The target was a Streptomyces protein containing a type IV restriction endonuclease Mrr domain: MVDRVSEDALRQIRELADLAAATLKSHGFSLAADEFGGFIVEIDAGDDEAGGVYIKWKSPTAVSSKVTELIRSQELKSPFLAQAAQYSSSMQKALANSLKLSGFLVDLEDDMRPFGVRVISQE

The starting binder was a 117-residue nanobody: QLQLVESGGGLVQAGGSLRLSCTASGSADSMGWFRQGPGKEREFVAVIDLVIPVIYYVDSVKGRFTISRDNAKNTLYLQMNSLKSEDTAVYYCAASQLISLRSLKYWGKGTRVTVSS

Folding the sequences together gives this model.
């Protein structure tokens, strides 16, 4: 089990998350809510290399319901699944580029968080 | 603690097929397959994420491999068709859970796949 970071480190992580979220809102993105797509802010409070701030894009319910249905029904070769993955990739890039323009250092290479944006720092 | 047990690896001729299984001791938000070939670093193969959600494959396996999941059995599958020698690797099941604002990642021990000509 990975231990949690200190309260001071957690406060710094939350401050970074708040700055990233505010920046994304200023670029015209919204937090995901109800049936609408939007960005999600996740805080990993673990003290390992994977800890920190992660941003990802949640698909609107119309898209997510169809992806979930195709998985449940085992229609795993449907072109819609590839289209949805491309959509998520495009949104990841838009979020990452918006953060970079505002001086954030980001990393996109977390294989277990597909299409996530790890926010490392703000310069 | 989430435990992951892989099975289904073996020796197969090029052009053949194998089906890998991974049974989890509980549910997970994301489950996927990674592989490590001889002298290579571990690389991503495929994932099912139920939060975004998405199914995604590395380009080298698109059209040949199919990832699937049986949530009732907490079991992840990888159907591997049209196998090539470069698919030779130890295949690892991986999963992640979010517990108490922590994203925990778990790995299986791996199952060996050898593709011969």
């Amino acid at each position: 089990m990975v231990d949690r970071v200190s309260e001071d480190a957690l406060r710094q992580i939350r401050e970074l998350a708040d700055l990233a979220a505010a920046t994304l809102k200023s670029h015209g993105f919204s937090l995901a809510a109800d049936e609408f797509g939007g960005f999600i802010v996740e805080i990993d409070a673990g003290d390992d290399e994977a800890g920190g701030v992660y941003i990802k894009w949640k698909s609107p319910t119309a898209v997510s319901s169809k992806v979930t249905e195709l998985i449940r029904s085992q229609e795993l070769k449907s072109p819609f699944l590839a289209q949805a993955a491309q959509y998520s990739s495009s949104m990841q890039k838009a979020l990452a580029n918006s953060l970079k323009l505002s001086g954030f250092l980001v990393d996109l290479e977390d294989d277990m968080r597909p299409f996530g944006v790890r926010v490392i720092s703000q310069e | 603690q989430l435990q992951l047990v892989e099975s289904g690896g073996g020796l197969v001729q090029a052009g053949g097929s194998l089906r890998l299984s991974c049974t989890a001791s509980g549910s997970a938000d994301s489950m996927g397959w990674f592989r490590q070939g001889p002298g290579k670093e571990r690389e991503f193969v495929a994932v099912i994420d139920l939060v975004i959600p998405v199914i995604y494959y590395v380009d080298s396996v698109k059209g040949r491999f199919t990832i699937s999941r049986d949530n009732a059995k907490n079991t992840l599958y990888l159907q591997m068709n049209s196998l090539k020698s470069e698919d030779t690797a130890v295949y690892y099941c991986a999963a992640s859970q979010l517990i108490s604002l922590r994203s925990l990642k778990y790995w299986g021990k791996g199952t060996r796949v050898t593709v011969s000509s």

Residues are numbered sequentially along each chain, without an antibody numbering scheme. In the starting complex, the nanobody covered the target loop from Asp111 to Phe115 and a helical surface bearing Ser64, Val67 and Ile71. Binder residues 101 and 102 reached toward target Ala45 and the target's N-terminus. All structures and changes in binding described here were computed, and none was measured.

## Candidate 1: L101F

Binder Leu101, which shared a backbone hydrogen bond with target Ala45, was replaced by phenylalanine. The variant was predicted to bind neither more strongly nor more weakly than the starting design, which remained the current lead. Phe101 made the same bond, probably because a main-chain contact asks little of the side chain.

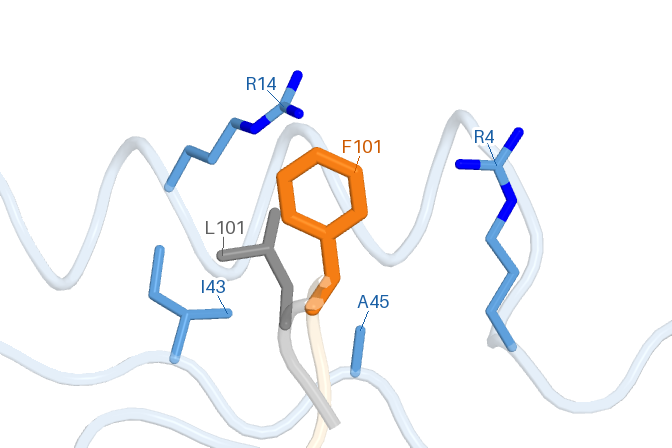
L101F, with the old side chain in gray, the new one in orange, and target Arg4, Arg14, Ile43 and Ala45 in blue. Each close-up shows one of several predicted models, with close polar atoms joined by dashes; the description keeps to bonds found in a majority of the models.

## Candidate 2: I52V

I52V shortened binder Ile52, which rested against target Pro114. The modelled hold on the target was about the same, and the replacement was not kept. Val52 formed a backbone hydrogen bond with target Ser59 in place of that packing, while binder Lys105 lost its salt bridge to target Asp110. These changes may have offset one another.

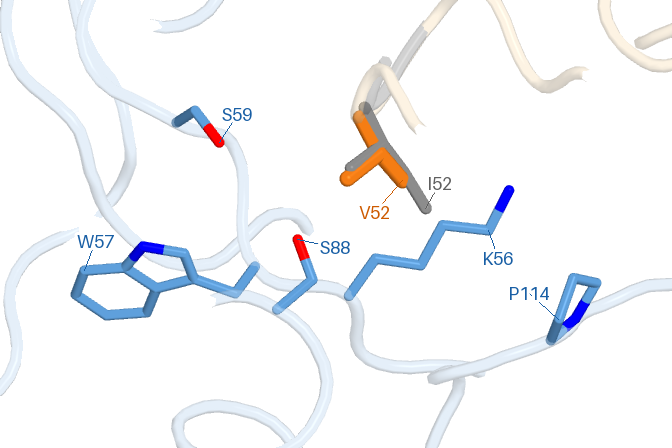
I52V with target Lys56, Trp57, Ser59, Ser88 and Pro114.

## Candidate 3: I48V

Binder Ile48, in contact with target Ile71, was changed to valine. This had no appreciable effect on predicted binding, and the current lead stood. Val48 still reached Ile71, suggesting that the extra carbon was dispensable. Binder Ile52 gained contacts with target Lys56, Trp57 and Ser59, and binder Arg102 stopped packing against target Val2.

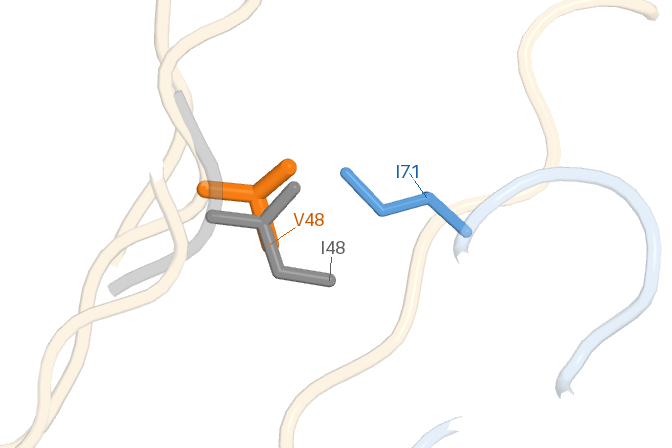
I48V beside target Ile71.

## Candidate 4: S96L

The S96L variant placed leucine where binder Ser96 had touched target Met112. It was predicted to be the stronger binder and became the current lead. Leu96 also lay against Met112, and its larger nonpolar surface probably suited methionine better than a small hydroxyl-bearing side chain. Binder Ile52 gained contacts with target Lys56, Trp57 and Ser59, but those had accompanied I48V without benefit.

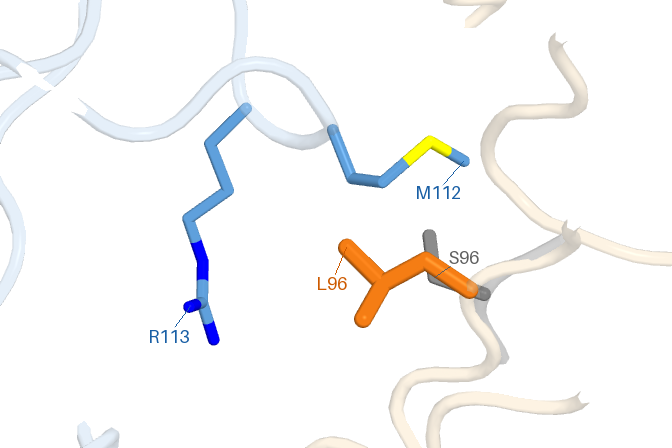
S96L with target Met112 and Arg113.

## Candidate 5: L96V

L96V exchanged the binder leucine lying against target Met112 for valine. The computed hold was looser, so Leu96 was retained. Val96 still touched Met112, and binder Arg102 gained target Gly46, but binder Ile52 lost contacts with target Lys56, Trp57 and Ser59. Valine is shorter and branches nearer the backbone, so the site appeared to need reach as well as nonpolar character.

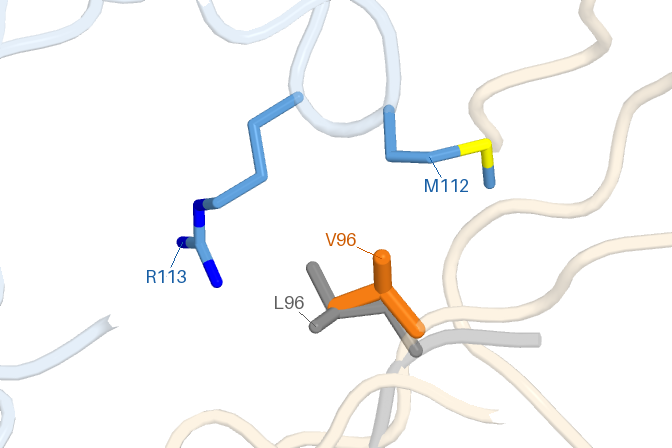
L96V with target Met112 and Arg113.

## Candidate 6: D49L

Binder Asp49, which sat against target Pro114, was replaced by leucine. The prediction was strongly unfavorable, and aspartate was kept. Leu49 maintained the proline contact, while binder Ile52 lost its packing with target Trp57 and its hydrogen bonds to target Ser59. One possible cause was the removal of a negative charge near target Lys56, although the contacts did not establish this.

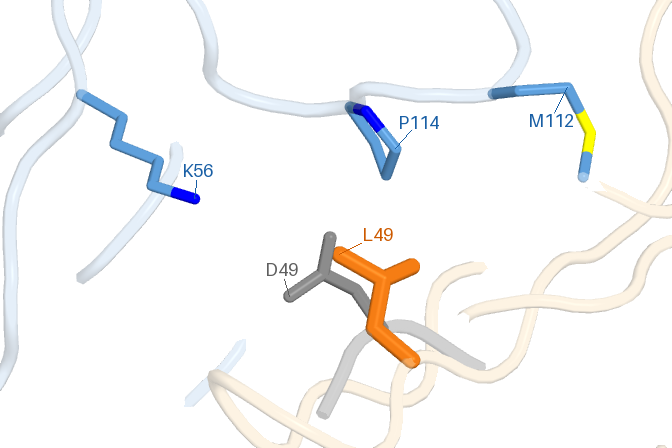
D49L with target Lys56, Met112 and Pro114.

## Candidate 7: P53K

The P53K variant introduced lysine at binder Pro53, which lay against target Ser64 and Val67. Its predicted binding was comparable to that of the current lead, which stayed in place. Lys53 only grazed target Ser64 and Thr68. Binder Ile52 lost the same contacts as with D49L, suggesting that their loss alone did not account for that earlier result.

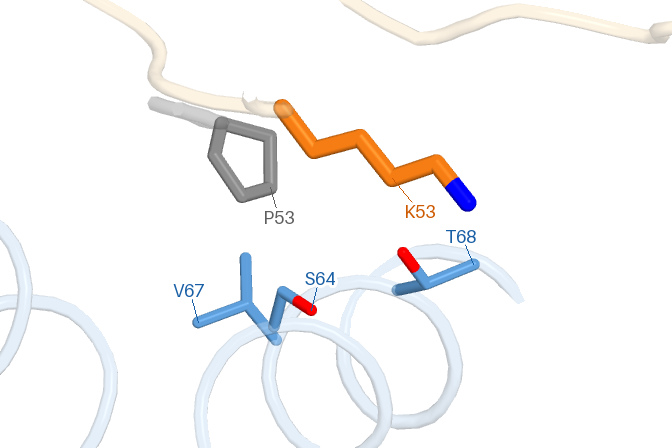
P53K with target Ser64, Val67 and Thr68.

## Candidate 8: L101N

L101N put asparagine at binder Leu101, which in the current lead touched target Ile43 and shared a backbone hydrogen bond with target Ala45. The modelled hold was tighter, and S96L/L101N became the current lead. Asn101 kept the bond but gave up the packing, and binder Ser100 gained a backbone hydrogen bond to target Arg4. Asparagine may have suited the local loop shape or polar surroundings better than either leucine or phenylalanine.

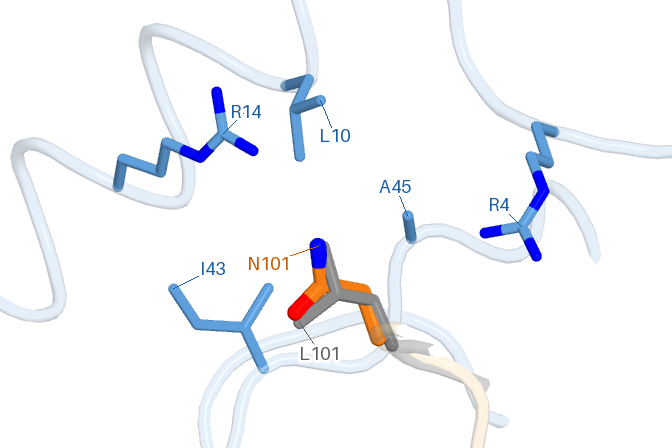
L101N with target Arg4, Leu10, Arg14, Ile43 and Ala45.

## Candidate 9: R102I

Binder Arg102 was changed to isoleucine. The arginine had formed salt bridges with target Asp44 and Asp48 and touched target Gly46 and the similarly charged Arg4. The replacement was predicted to be favorable, making S96L/L101N/R102I the current lead.

Ile102 packed against target Ile43. Binder Gln1, Ile48 and Leu98 gained contacts with target Met1, Ile71 and Glu42, respectively, while binder Ser30, Phe44 and Asp49 lost theirs with target Met112, Asp111 and Pro114. Nonpolar packing and relief of charge repulsion plausibly outweighed the two salt bridges, though the wider adjustments may also have contributed.

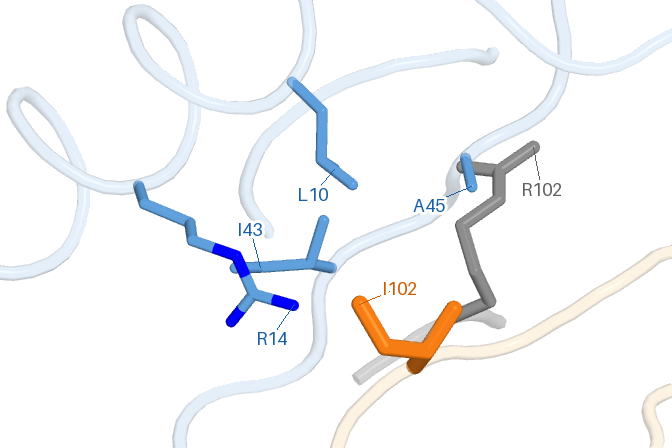
R102I, with the old binder laid onto the new pose, beside target Leu10, Arg14, Ile43 and Ala45.

## Candidate 10: L98H

The L98H variant placed histidine where binder Leu98 met target Glu42. It was expected to bind about as well as the current lead and was not adopted. His98 kept the packing and added a hydrogen bond to Glu42. That bond may have done little more than replace bonds to water.

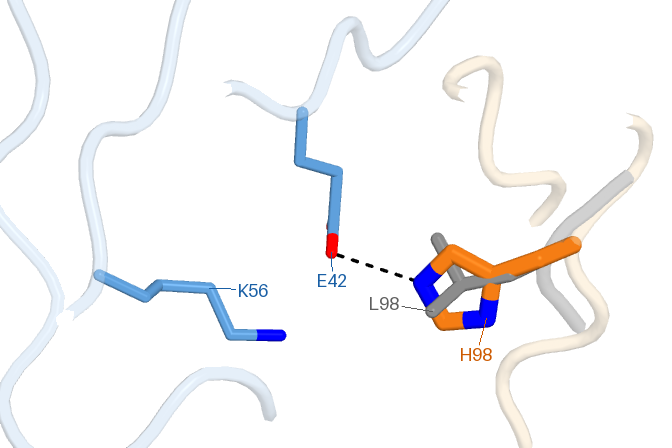
L98H with target Glu42 and Lys56.

## Candidate 11: L98F

L98F substituted phenylalanine for the same binder leucine beside target Glu42. The predicted hold was neither tighter nor looser, and Leu98 stayed. Phe98 rested on Glu42, and binder Phe44 regained contact with target Asp111. With three different side chains performing alike, this position appeared permissive.

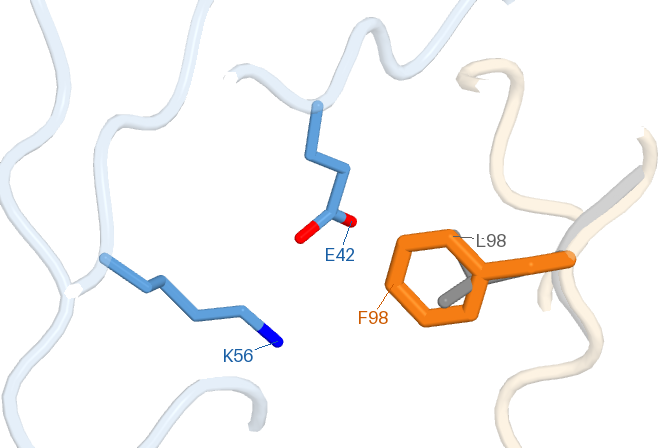
L98F with target Glu42 and Lys56.

## Candidate 12: L96D

Binder Leu96, now packed against both target Met112 and Arg113, was replaced by aspartate. The computed effect was strongly unfavorable, and the current lead was unchanged. Asp96 found no stable partner, and the nanobody shifted on the target. Binder Gln1, Phe34 and Val47 lost contacts with target Met1, Met112 and Pro114, while binder Leu50, Ile52 and Ile102 met target Ile71, Phe115 and Tyr54. A short, charged side chain probably could not replace the nonpolar packing, even with an arginine nearby.

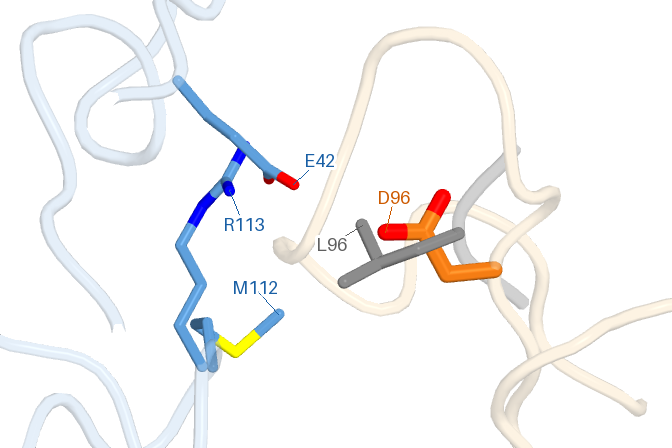
L96D with target Glu42, Met112 and Arg113.

## Candidate 13: L96S

The L96S variant restored the original serine in place of the binder leucine touching target Met112 and Arg113. It was predicted to be a much weaker binder and was set aside. Ser96 made no lasting target contact. Binder Leu104 met Met112, but binder Val47 lost target Pro114, and binder Ile52 lost target Trp57 and Lys58. Because an uncharged residue also fared poorly, lost leucine packing seemed the common cause at this position.

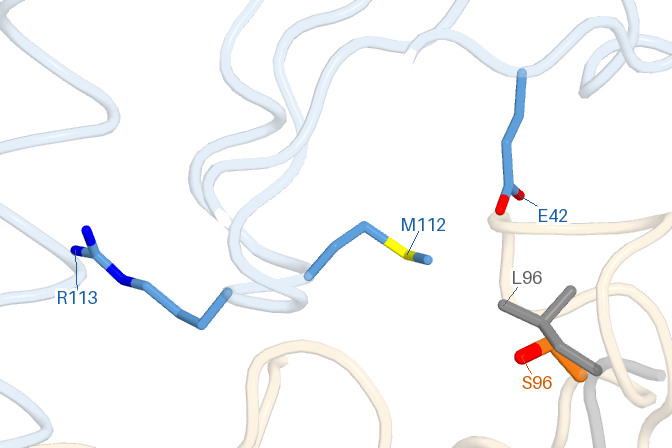
L96S with target Glu42, Met112 and Arg113.

## Candidate 14: S103A

S103A removed the hydroxyl of binder Ser103. This serine touched target Glu42, hydrogen-bonded to target Glu42, Arg113 and the Ile43 backbone, and paired its own backbone with those of target Ile43 and Ala45. The modelled hold was essentially unchanged, and serine was retained. Ala103 kept only the Glu42 packing and the backbone pairing with Ile43, while binder Lys105 no longer lay close to the like charge of target Arg113. The hydroxyl therefore seemed to add little on balance.

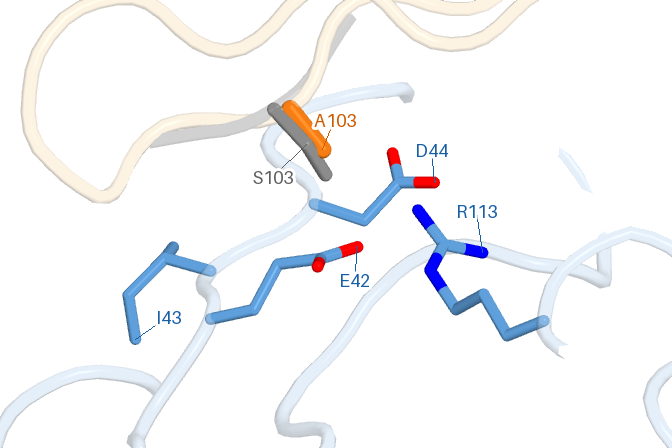
S103A with target Glu42, Ile43, Asp44 and Arg113.

## Candidate 15: S103P

Binder Ser103, with its bonds to target Glu42, Ile43, Ala45 and Arg113, was next changed to proline. The prediction was strongly unfavorable, and the current lead stood. Pro103 touched target Asp44 and Arg113 but made no hydrogen bonds. Binder Gln1 also lost target Met1, and binder Ile52 lost target Trp57 and Lys58. Proline lacks an amide hydrogen and restricts the backbone, which probably broke the pairing with the target strand that alanine had preserved.

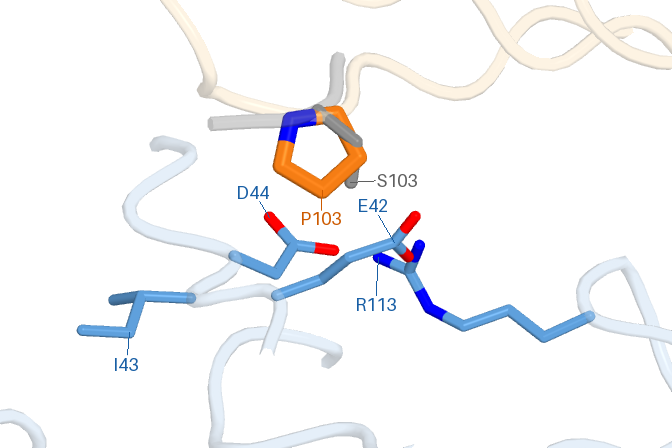
S103P with target Glu42, Ile43, Asp44 and Arg113.

## Candidate 16: P53A

The P53A variant put alanine where binder Pro53 lay against target Ser64 and Val67. It was computed to be the weaker binder, so proline was kept. Ala53 touched both residues, but binder Ile52 lost target Lys58 and its backbone pairing with target Ser59 while gaining target Phe115. Binder Val54 also lost target Ala85. The loop may have settled differently, but lysine had been tolerated here in an earlier lead, so loss of proline's rigidity was not a full explanation.

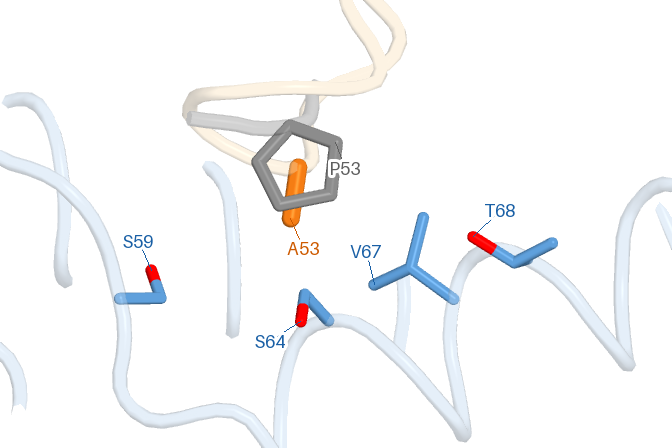
P53A with target Ser59, Ser64, Val67 and Thr68.

## Candidate 17: V47T

V47T introduced a hydroxyl at binder Val47, which rested on target Pro114. The predicted hold was about the same, and the replacement was not carried forward. Thr47 kept the contact, probably because threonine resembles valine in shape. Binder Phe44 gained target Asp111, while binder Val54 lost target Pro114.

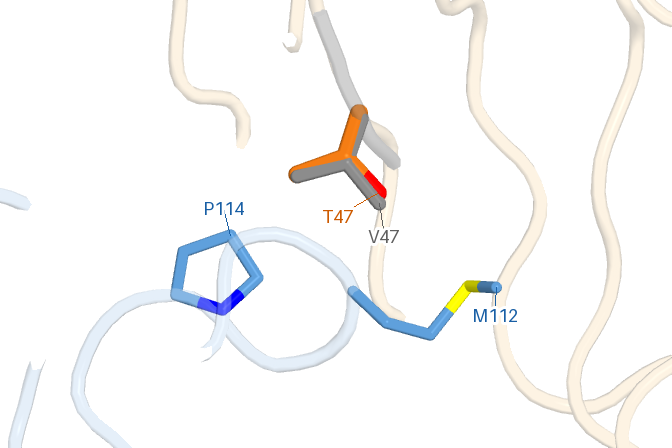
V47T with target Met112 and Pro114.

## Final design and target preferences

The best design was S96L/L101N/R102I, predicted to bind far better than the starting nanobody: QLQLVESGGGLVQAGGSLRLSCTASGSADSMGWFRQGPGKEREFVAVIDLVIPVIYYVDSVKGRFTISRDNAKNTLYLQMNSLKSEDTAVYYCAALQLISNISLKYWGKGTRVTVSS

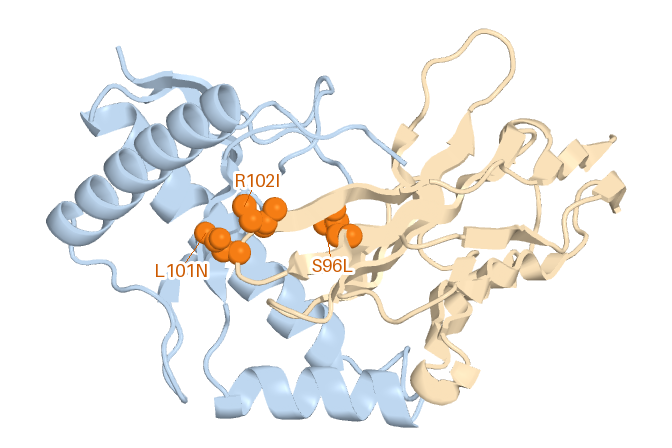
The final complex, with the target in pale blue, the binder in pale orange and the side chains that differ from the start as orange spheres.

The predictions favored nonpolar packing at two binder positions: leucine at 96 against target Met112 and Arg113, and isoleucine at 102 against target Ile43. They also favored asparagine at 101 and a residue capable of backbone hydrogen bonding at 103, where serine or alanine served. In the final model, both positions paired with the backbone of target Ile43. Aspartate was preferred to leucine at binder position 49, where it formed a salt bridge with target Lys56 in that model.

Binder Phe34, Val54 and Tyr56 also covered the target loop from Asp111 to Phe115, but were never varied. Conservative replacements at binder positions 47, 48 and 52, and aromatic ones at 98, made little predicted difference. The predictions argued against shorter or polar side chains at 96, leucine at 49, proline at 103 and, less strongly, alanine at 53.